Engineer: A lone tyrosine stands out among the mostly polar residues of this site on an AIM24 family protein from Chloroflexota. The target sequence is: MANYLYRRPTQLDLFTDSYRVSGRAMIGTGGLYAELDNPNSSFLELQDAYISRIHEPGEIILSYETAAFRKDNINFIILQDRRDGVAVGTQHGRSVFTRGRPINLFVTVPAFEISGTVMYEGSPTPQSLVVQSIGGYLMAFDAKAMASVRPDLEYSGDLIMIHKERIGILCLDAKRQ

The starting 64-residue minibinder is: LPEQGQIDVSPDAFLRYRIRRDGTAYVAVFLRVDGRLRQTDVEIPADSVLDVARELARVAERLR

Predicted starting complex, target first:
């Protein structure tokens, strides 16, 4: 597996139904997407993980040098640099970053409303965007996540990776900003 | 300097940072207050990052 020849830590924020986790994932040349897409593991490992409850995200309740998070329970992940999500020079990275035109999206997952920009070729419908985009995650650029019941809790990222199976509502705004 | 890292300020305080490609600095500030660890996230716009660094360097020189 060539993507494991060089690994580096990257800072991220990971959100489940009940928890925010600030930590570091060890990623290879395929980026975080390759770690998430790896069929040989049900867990994403983070180093130096700091865990808070989603309603009180400033209060760290647990800290561990190594922690594992079941991939099926991840709702979304915030990356502060999009190149950590998927490698730009790969076929997948070129598809995510360069093909099509930017389309504004609004997405819900448990407890959060996420807005941002997705790259898509053609005229998408919400269903076609989910079915036809590569992989298990939507890649929202210049994105924000707002807690639905506490709108003062807002997170920004260069990239938010949204777990497609956790999406409740998906809306597209074809108008450009 | 690497585009990301951690700065340990004291036994009760440290920073984790990531510099985006556009120059924006994301900083997670961790502080222990009354035995409890808290996290606060700050974004420093790209056009302010250098000014912030220069001011801190200027202050540090005056304190020596």
């Amino acid at each position: 597996m060539a993507n494991y020849l060089y690994r580096r830590p990257t800072q991220l924020d990971l959100f489940t139904d009940s928890y925010r986790v600030s930590g570091r994932a060890m990623i290879g040349t395929g980026g975080l997407y390759a770690e998430l897409d790896n069929p040989n593991s049900s867990f994403l490992e983070l180093q130096d993980a700091y865990i808070s409850r989603i309603h009180e995200p400033g209060e760290i309740i647990l800290s561990y040098e190594t922690a594992a998070f079941r991939k099926d329970n991840i709702n979304f992940i915030i990356l502060q640099d999009r190149r950590d999500g998927v490698a730009v020079g790969t076929q997948h990275g070129r598809s995510v970053f360069t093909r099509g035109r930017p389309i504004n999206l609004f997405v819900t997952v448990p407890a959060f409303e996420i807005s941002g920009t997705v790259m898509y070729e053609g005229s998408p419908t919400p269903q076609s965007l989910v079915v036809q985009s590569i992989g298990g995650y939507l890649m929202a650029f210049d994105a924000k996540a707002m807690a639905s019941v506490r709108p003062d809790l807002e997170y920004s990222g260069d990239l938010i990776m949204i777990h497609k199976e956790r999406i409740g509502i998906l809306c597209l705004d074809a108008k450009r900003q | 300097l690497p585009e990301q890292g951690q700065i340990d300020v004291s036994p009760d305080a440290f920073l984790r940072y990531r510099i985006r490609r556009d120059g924006t600095a994301y900083v997670a500030v961790f502080l222990r207050v009354d035995g409890r660890l808290r996290q606060t996230d700050v974004e420093i716009p790209a056009d302010s990052v250098l000014d912030v660094a220069r001011e801190l360097a200027r202050v540090a020189e005056r304190l020596r």

Analyst: Every structure and binding effect here is computed, with no experimental measurement behind it. That tyrosine, target Y50, lies against binder F14, R16, F30 and L37. Nearby, the binder's fourth strand makes backbone hydrogen bonds to target G58 and I60. Each round changes the template, meaning the best design so far.

Engineer: Which way does affinity move with the binder swap Q39R?

Analyst: Sharply downward, in the prediction. Q39, on the fourth strand, rests on target I60 and bonds to G58 through its backbone. The variant has no reliable placement, so contacts cannot explain the drop.

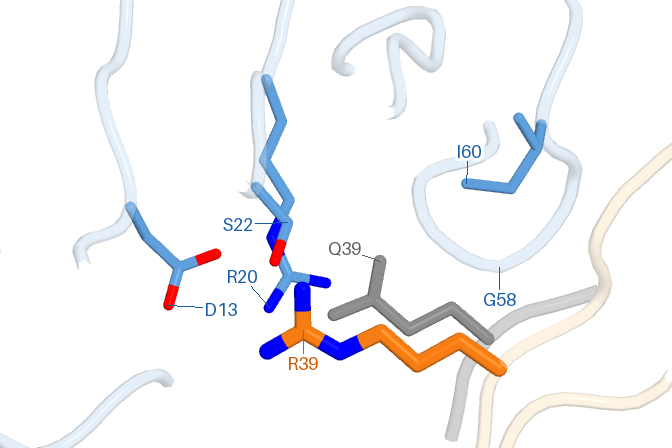
Q39R overlaid on the earlier pose, with the old side chain gray, the new one orange, and target D13, R20, G58 and I60 blue. Here and below, any dashes link polar atoms that lie close in one sampled model; some don't hold up in repeat predictions, and the text doesn't count them.

Engineer: If R16H and Y26L were made, would binding suffer?

Analyst: Yes, predicted binding suffers badly. Binder R16 touches target D48 and Y50, while Y26 hydrogen-bonds to target D13 and leans on Q80. Shorter replacements may not reach, but their placement is uncertain and neither can be blamed alone.

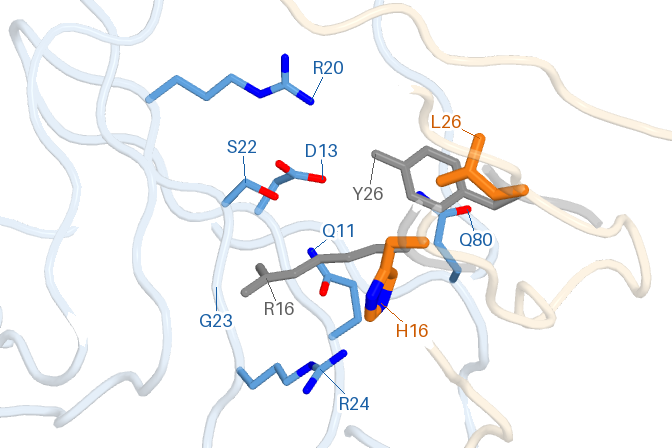
R16H and Y26L overlaid on the earlier pose, near target D13, R24 and Q80.

Engineer: Would R18Y with Q39R likely compromise the hold?

Analyst: Unlikely; the modelled hold tightens, and this becomes the template. On the second strand, R18 bridges to target D81 and D84 but sits near the like-charged R8; Y18 instead lies against target Q11 and Q80. Binder R39 keeps its backbone bond and adds a salt bridge to target D13, despite the nearby target R20. Since Q39R fares poorly alone, the arginine seems to depend on the change at position 18.

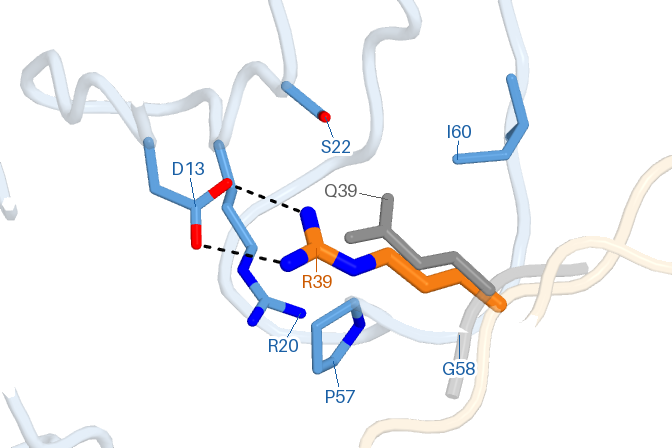
Q39R with target D13, R20, G58 and I60.

Engineer: If we swap in E3A, does the binder hold on any differently?

Analyst: Not really; the prediction is about the same. Neither side chain at this loop position steadily touches the target. The template keeps E3.

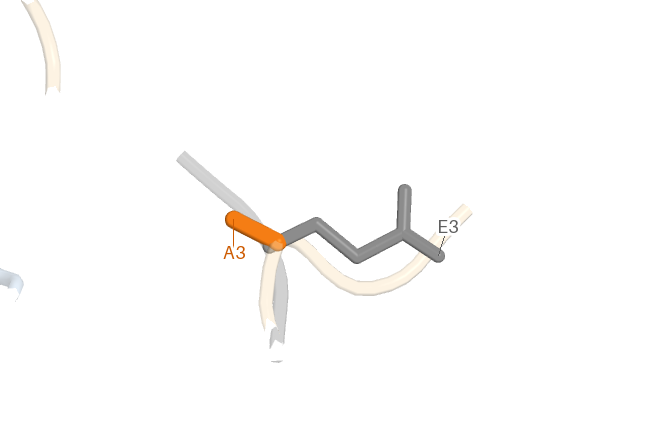
E3A, with no target residue close enough to draw.

Engineer: Do T40E and D47S leave affinity intact?

Analyst: Yes, computed affinity is essentially intact. Position 40 on the fourth strand and 47 on the helix make no lasting target contact, before or after. Binder R21 loses a salt bridge to target D142, apparently at little cost. Neither swap is kept.

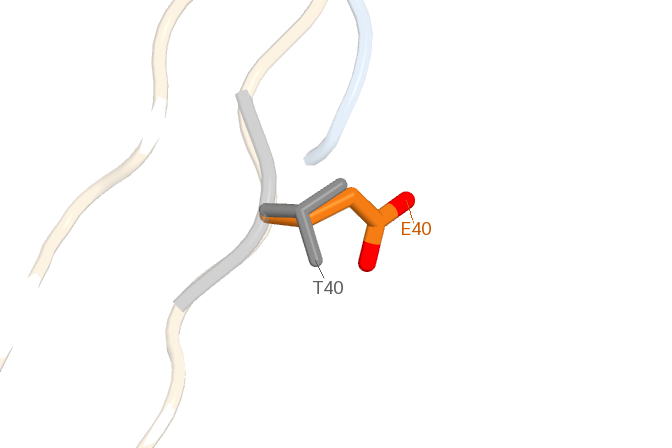
T40E, with no target residue close enough to draw.

Engineer: Which direction does affinity take with R21Q?

Analyst: It is predicted to stay roughly put. This loop arginine pairs with target D142 and D158 but also crowds the positive R82, whereas glutamine only grazes the surface. Lost attraction and relieved repulsion may cancel. R21 stays.

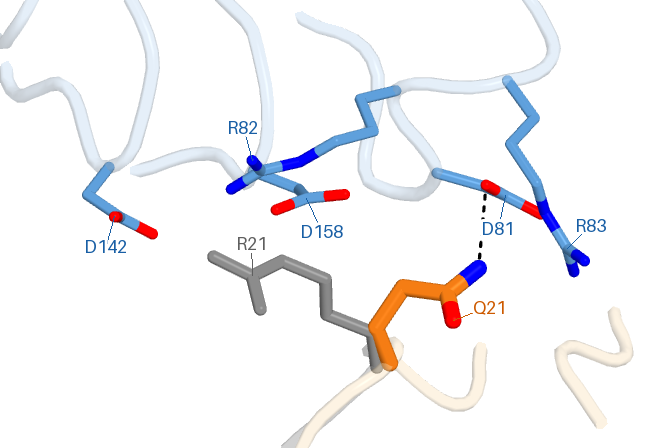
R21Q with target R82, D142 and D158.

Engineer: Would binding suffer with Q6L?

Analyst: Yes, it is expected to weaken. Q6, on the first strand, lies against target R24 and hydrogen-bonds to it. Leucine merely brushes target Q11, and binder G5 loses its backbone bond to that residue. This edge seems to need a polar partner.

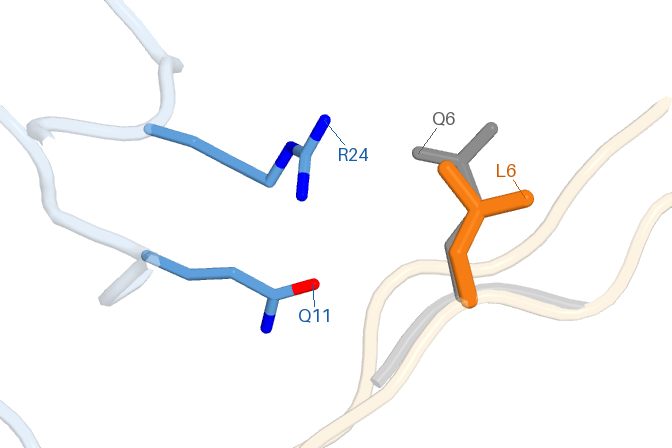
Q6L with target Q11 and R24.

Engineer: Is Q4E likely to compromise the hold?

Analyst: Yes, severely, by the prediction. Binder Q4 hydrogen-bonds to target T10, D84 and the Q11 backbone. The variant finds no dependable fit, plausibly because glutamate cannot donate hydrogen bonds and would repel D84.

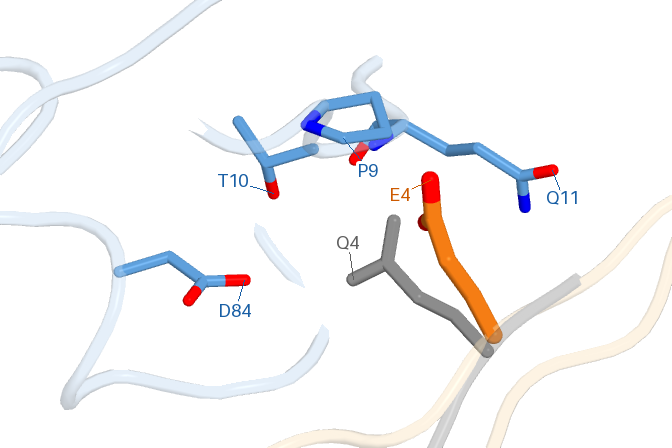
Q4E overlaid on the earlier pose, near target T10, Q11 and D84.

Engineer: With R20Y in the binder, does it hold on any differently?

Analyst: Yes, it loses much of its modelled hold. This second-strand arginine hydrogen-bonds to target Q80 and S156. A rigid ring probably cannot reproduce that flexible reach, though its position is unresolved.

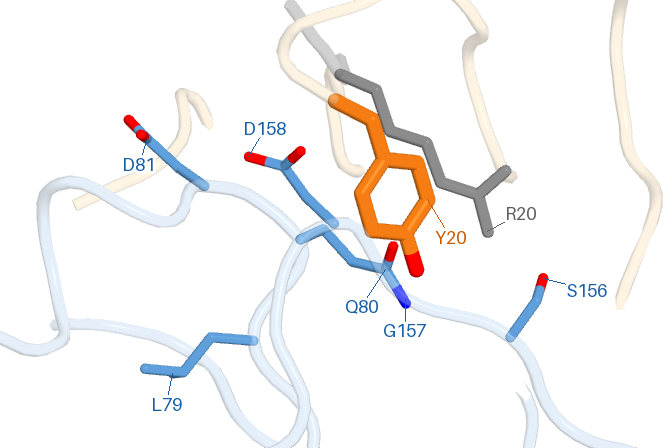
Binder R20Y overlaid on the earlier pose, near target Q80, S156 and D158.

Engineer: Do Y18R and R20A together leave the binder's affinity intact?

Analyst: No, predicted affinity drops steeply, with no trustworthy arrangement. The pair removes both the ring against target Q11 and Q80 and the arginine that bonds to Q80 and S156. Either loss could be responsible.

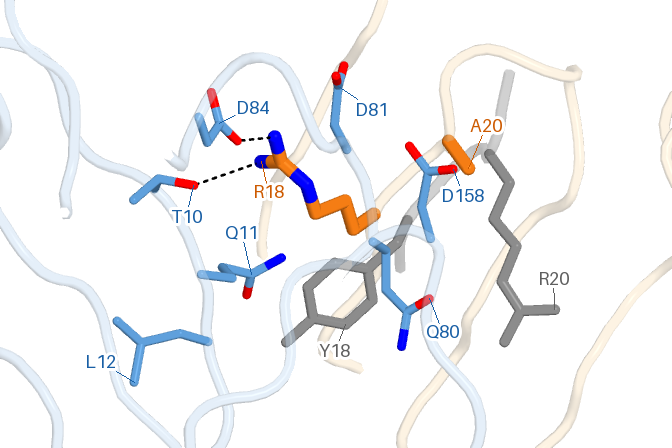
Binder Y18R and R20A with target Q11, Q80, D81 and D84.

Engineer: Where does affinity go with Y18F and R21E?

Analyst: Far downward, as computed, and the docking is uncertain. Phenylalanine keeps the ring but lacks the hydroxyl, while glutamate would face target D142 and D158. Charge repulsion is plausible, but the effects cannot be separated.

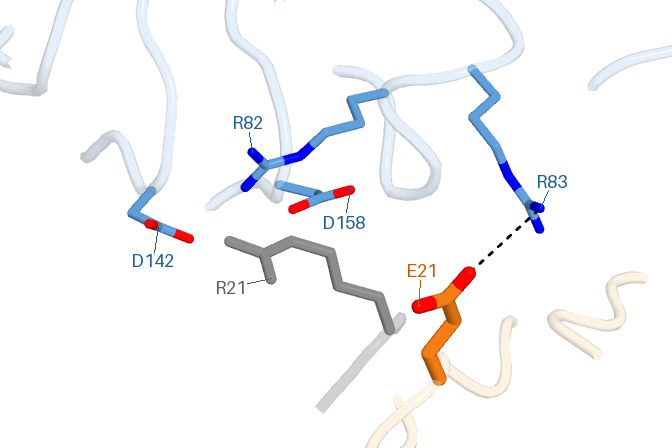
R21E with target R82, R83, D142 and D158.

Engineer: If the binder carried R20E, would binding suffer?

Analyst: Yes, the expected loss is large, and no clear binding mode emerges. Like tyrosine, glutamate presumably cannot replace arginine's hydrogen bonds to target Q80 and S156.

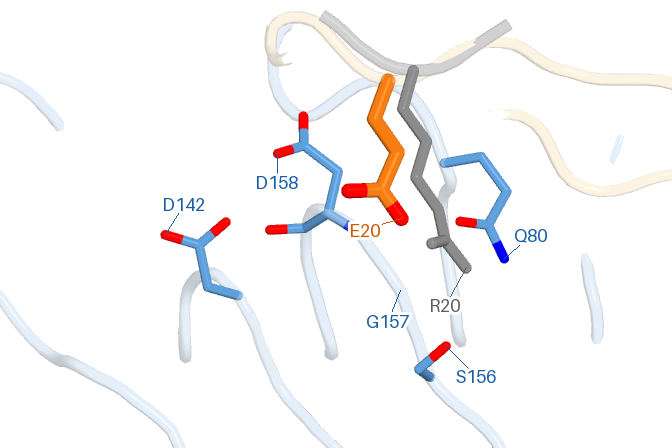
Binder R20E overlaid on the earlier pose, near target Q80, S156 and D158.

Engineer: Would R21G with R39V likely compromise the hold?

Analyst: Yes, the predicted hold is far weaker, without a settled placement. Valine cannot bridge to target D13, and glycine gives up the bridges to D142 and D158 and may loosen the loop. The tolerance for R21Q points toward position 39, but doesn't isolate it.

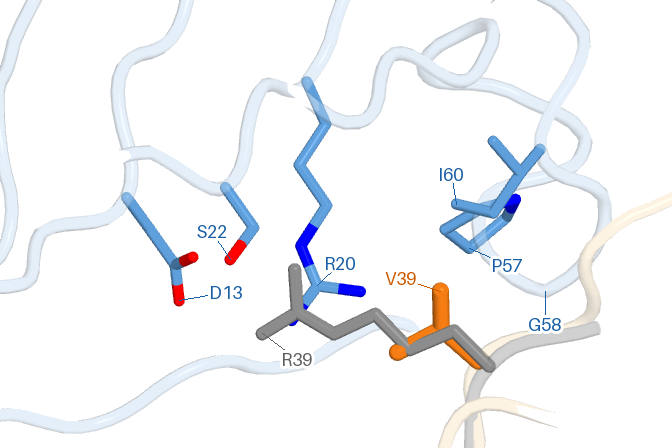
R39V overlaid on the earlier pose, near target D13, R20 and I60.

Engineer: If we swap in R36L and R38A, does the hold change?

Analyst: Yes, the computed hold falls sharply. On the fourth strand, R36 forms a salt bridge with target E59, while R38 only skims G58 and E59. Removing positive charge beside that acid may be the cause, although the new contacts are unknown.

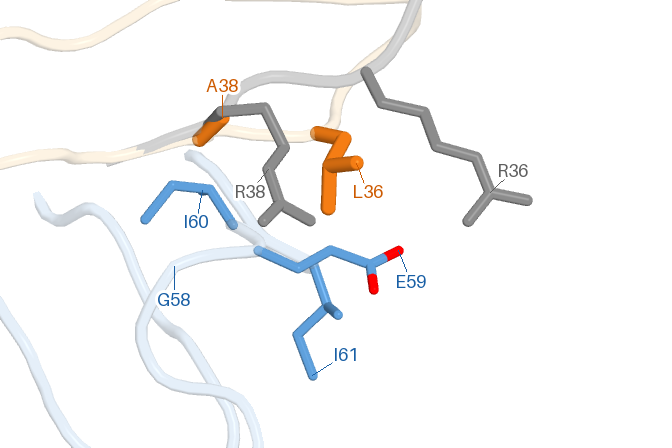
R36L and R38A overlaid on the earlier pose, near target G58, E59 and I60.

Engineer: Is affinity intact after F14L and Y18H?

Analyst: No, modelled affinity plunges. Binder F14 sits against target Y50, and Y18 against target Q11 and Q80. Smaller side chains may cover these surfaces poorly, but there is no credible structure, and neither swap is isolated.

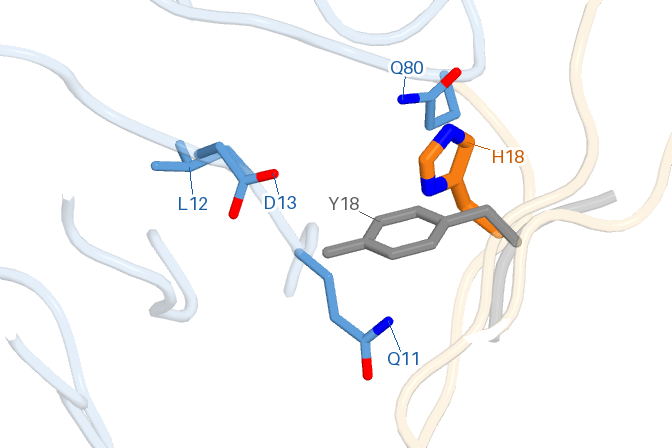
Y18H overlaid on the earlier pose, near target Q11 and Q80.

Engineer: Which way does affinity move with V52A?

Analyst: Strongly upward, in the prediction, making this the template. Neither valine nor alanine at this helix position steadily touches the target. Elsewhere, binder Q4 loses some contact with target T10 and Q11, and binder R21 nears target R83, none of which explains the gain. Altered packing within the binder is only a guess.

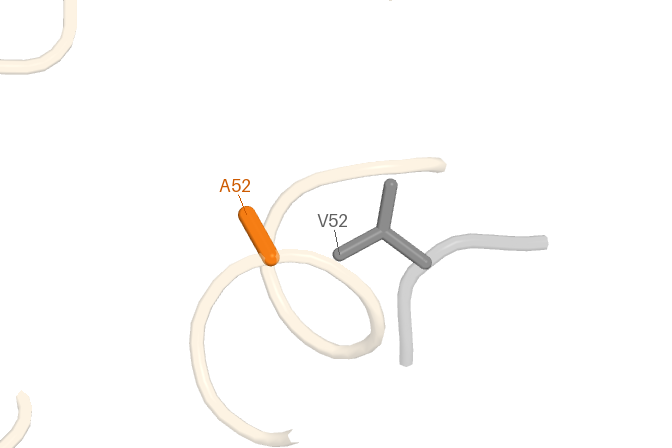
V52A, with the old binder overlaid on the new pose and no target residue close enough to draw.

Engineer: If Y18L were made, would binding suffer?

Analyst: Yes, predicted binding suffers greatly. Leucine still meets target Q80, but trades Q11 for D81, and binder R16 loses its bond to the target S22 backbone. New contacts elsewhere don't compensate, suggesting that tyrosine's span from Q11 to Q80 matters.

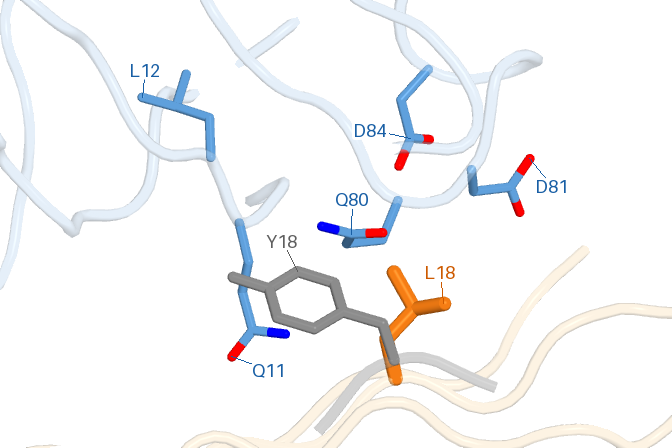
Y18L with target Q11, Q80 and D81.

Engineer: Which design comes out best overall?

Analyst: The one carrying R18Y, Q39R and V52A, predicted to bind far better than the start, with a confidently modelled interface. Its sequence is: LPEQGQIDVSPDAFLRYYIRRDGTAYVAVFLRVDGRLRRTDVEIPADSVLDAARELARVAERLR

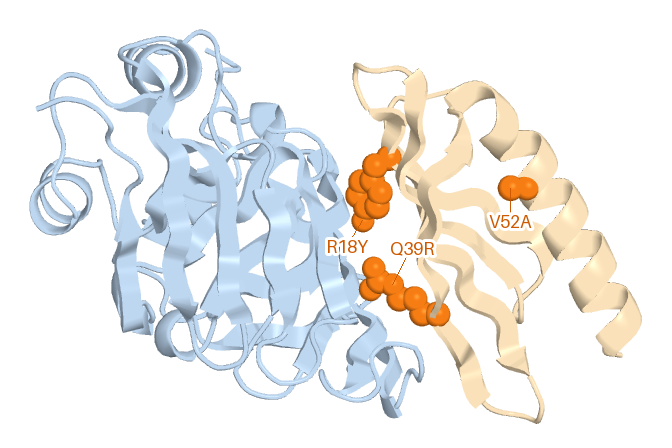
The whole final complex, with the target pale blue, the binder pale orange, and the R18Y, Q39R and V52A side chains as orange spheres.

Engineer: So what does this target want from a binder?

Analyst: The predictions favor tyrosine at binder position 18, spanning target Q11 and Q80, and, in its company, arginine at 39 for target D13. They favor hydrogen-bonding glutamines at 4 and 6, and arginine at 20 for target Q80. Alanine at 52 helps for reasons the contacts don't reveal.

The best model also keeps hydrophobic F14, F30 and L37 over target Y50 and I60, backbone pairing along the fourth strand, and positive charge beside target E59, though none of these is tested singly. Binder positions 3, 40 and 47 tolerate the swaps tried, and 21 accepts glutamine.

The predictions argue against glutamate at 4 or 20, tyrosine at 20, leucine at 6 or 18, and arginine at 39 while 18 is still arginine.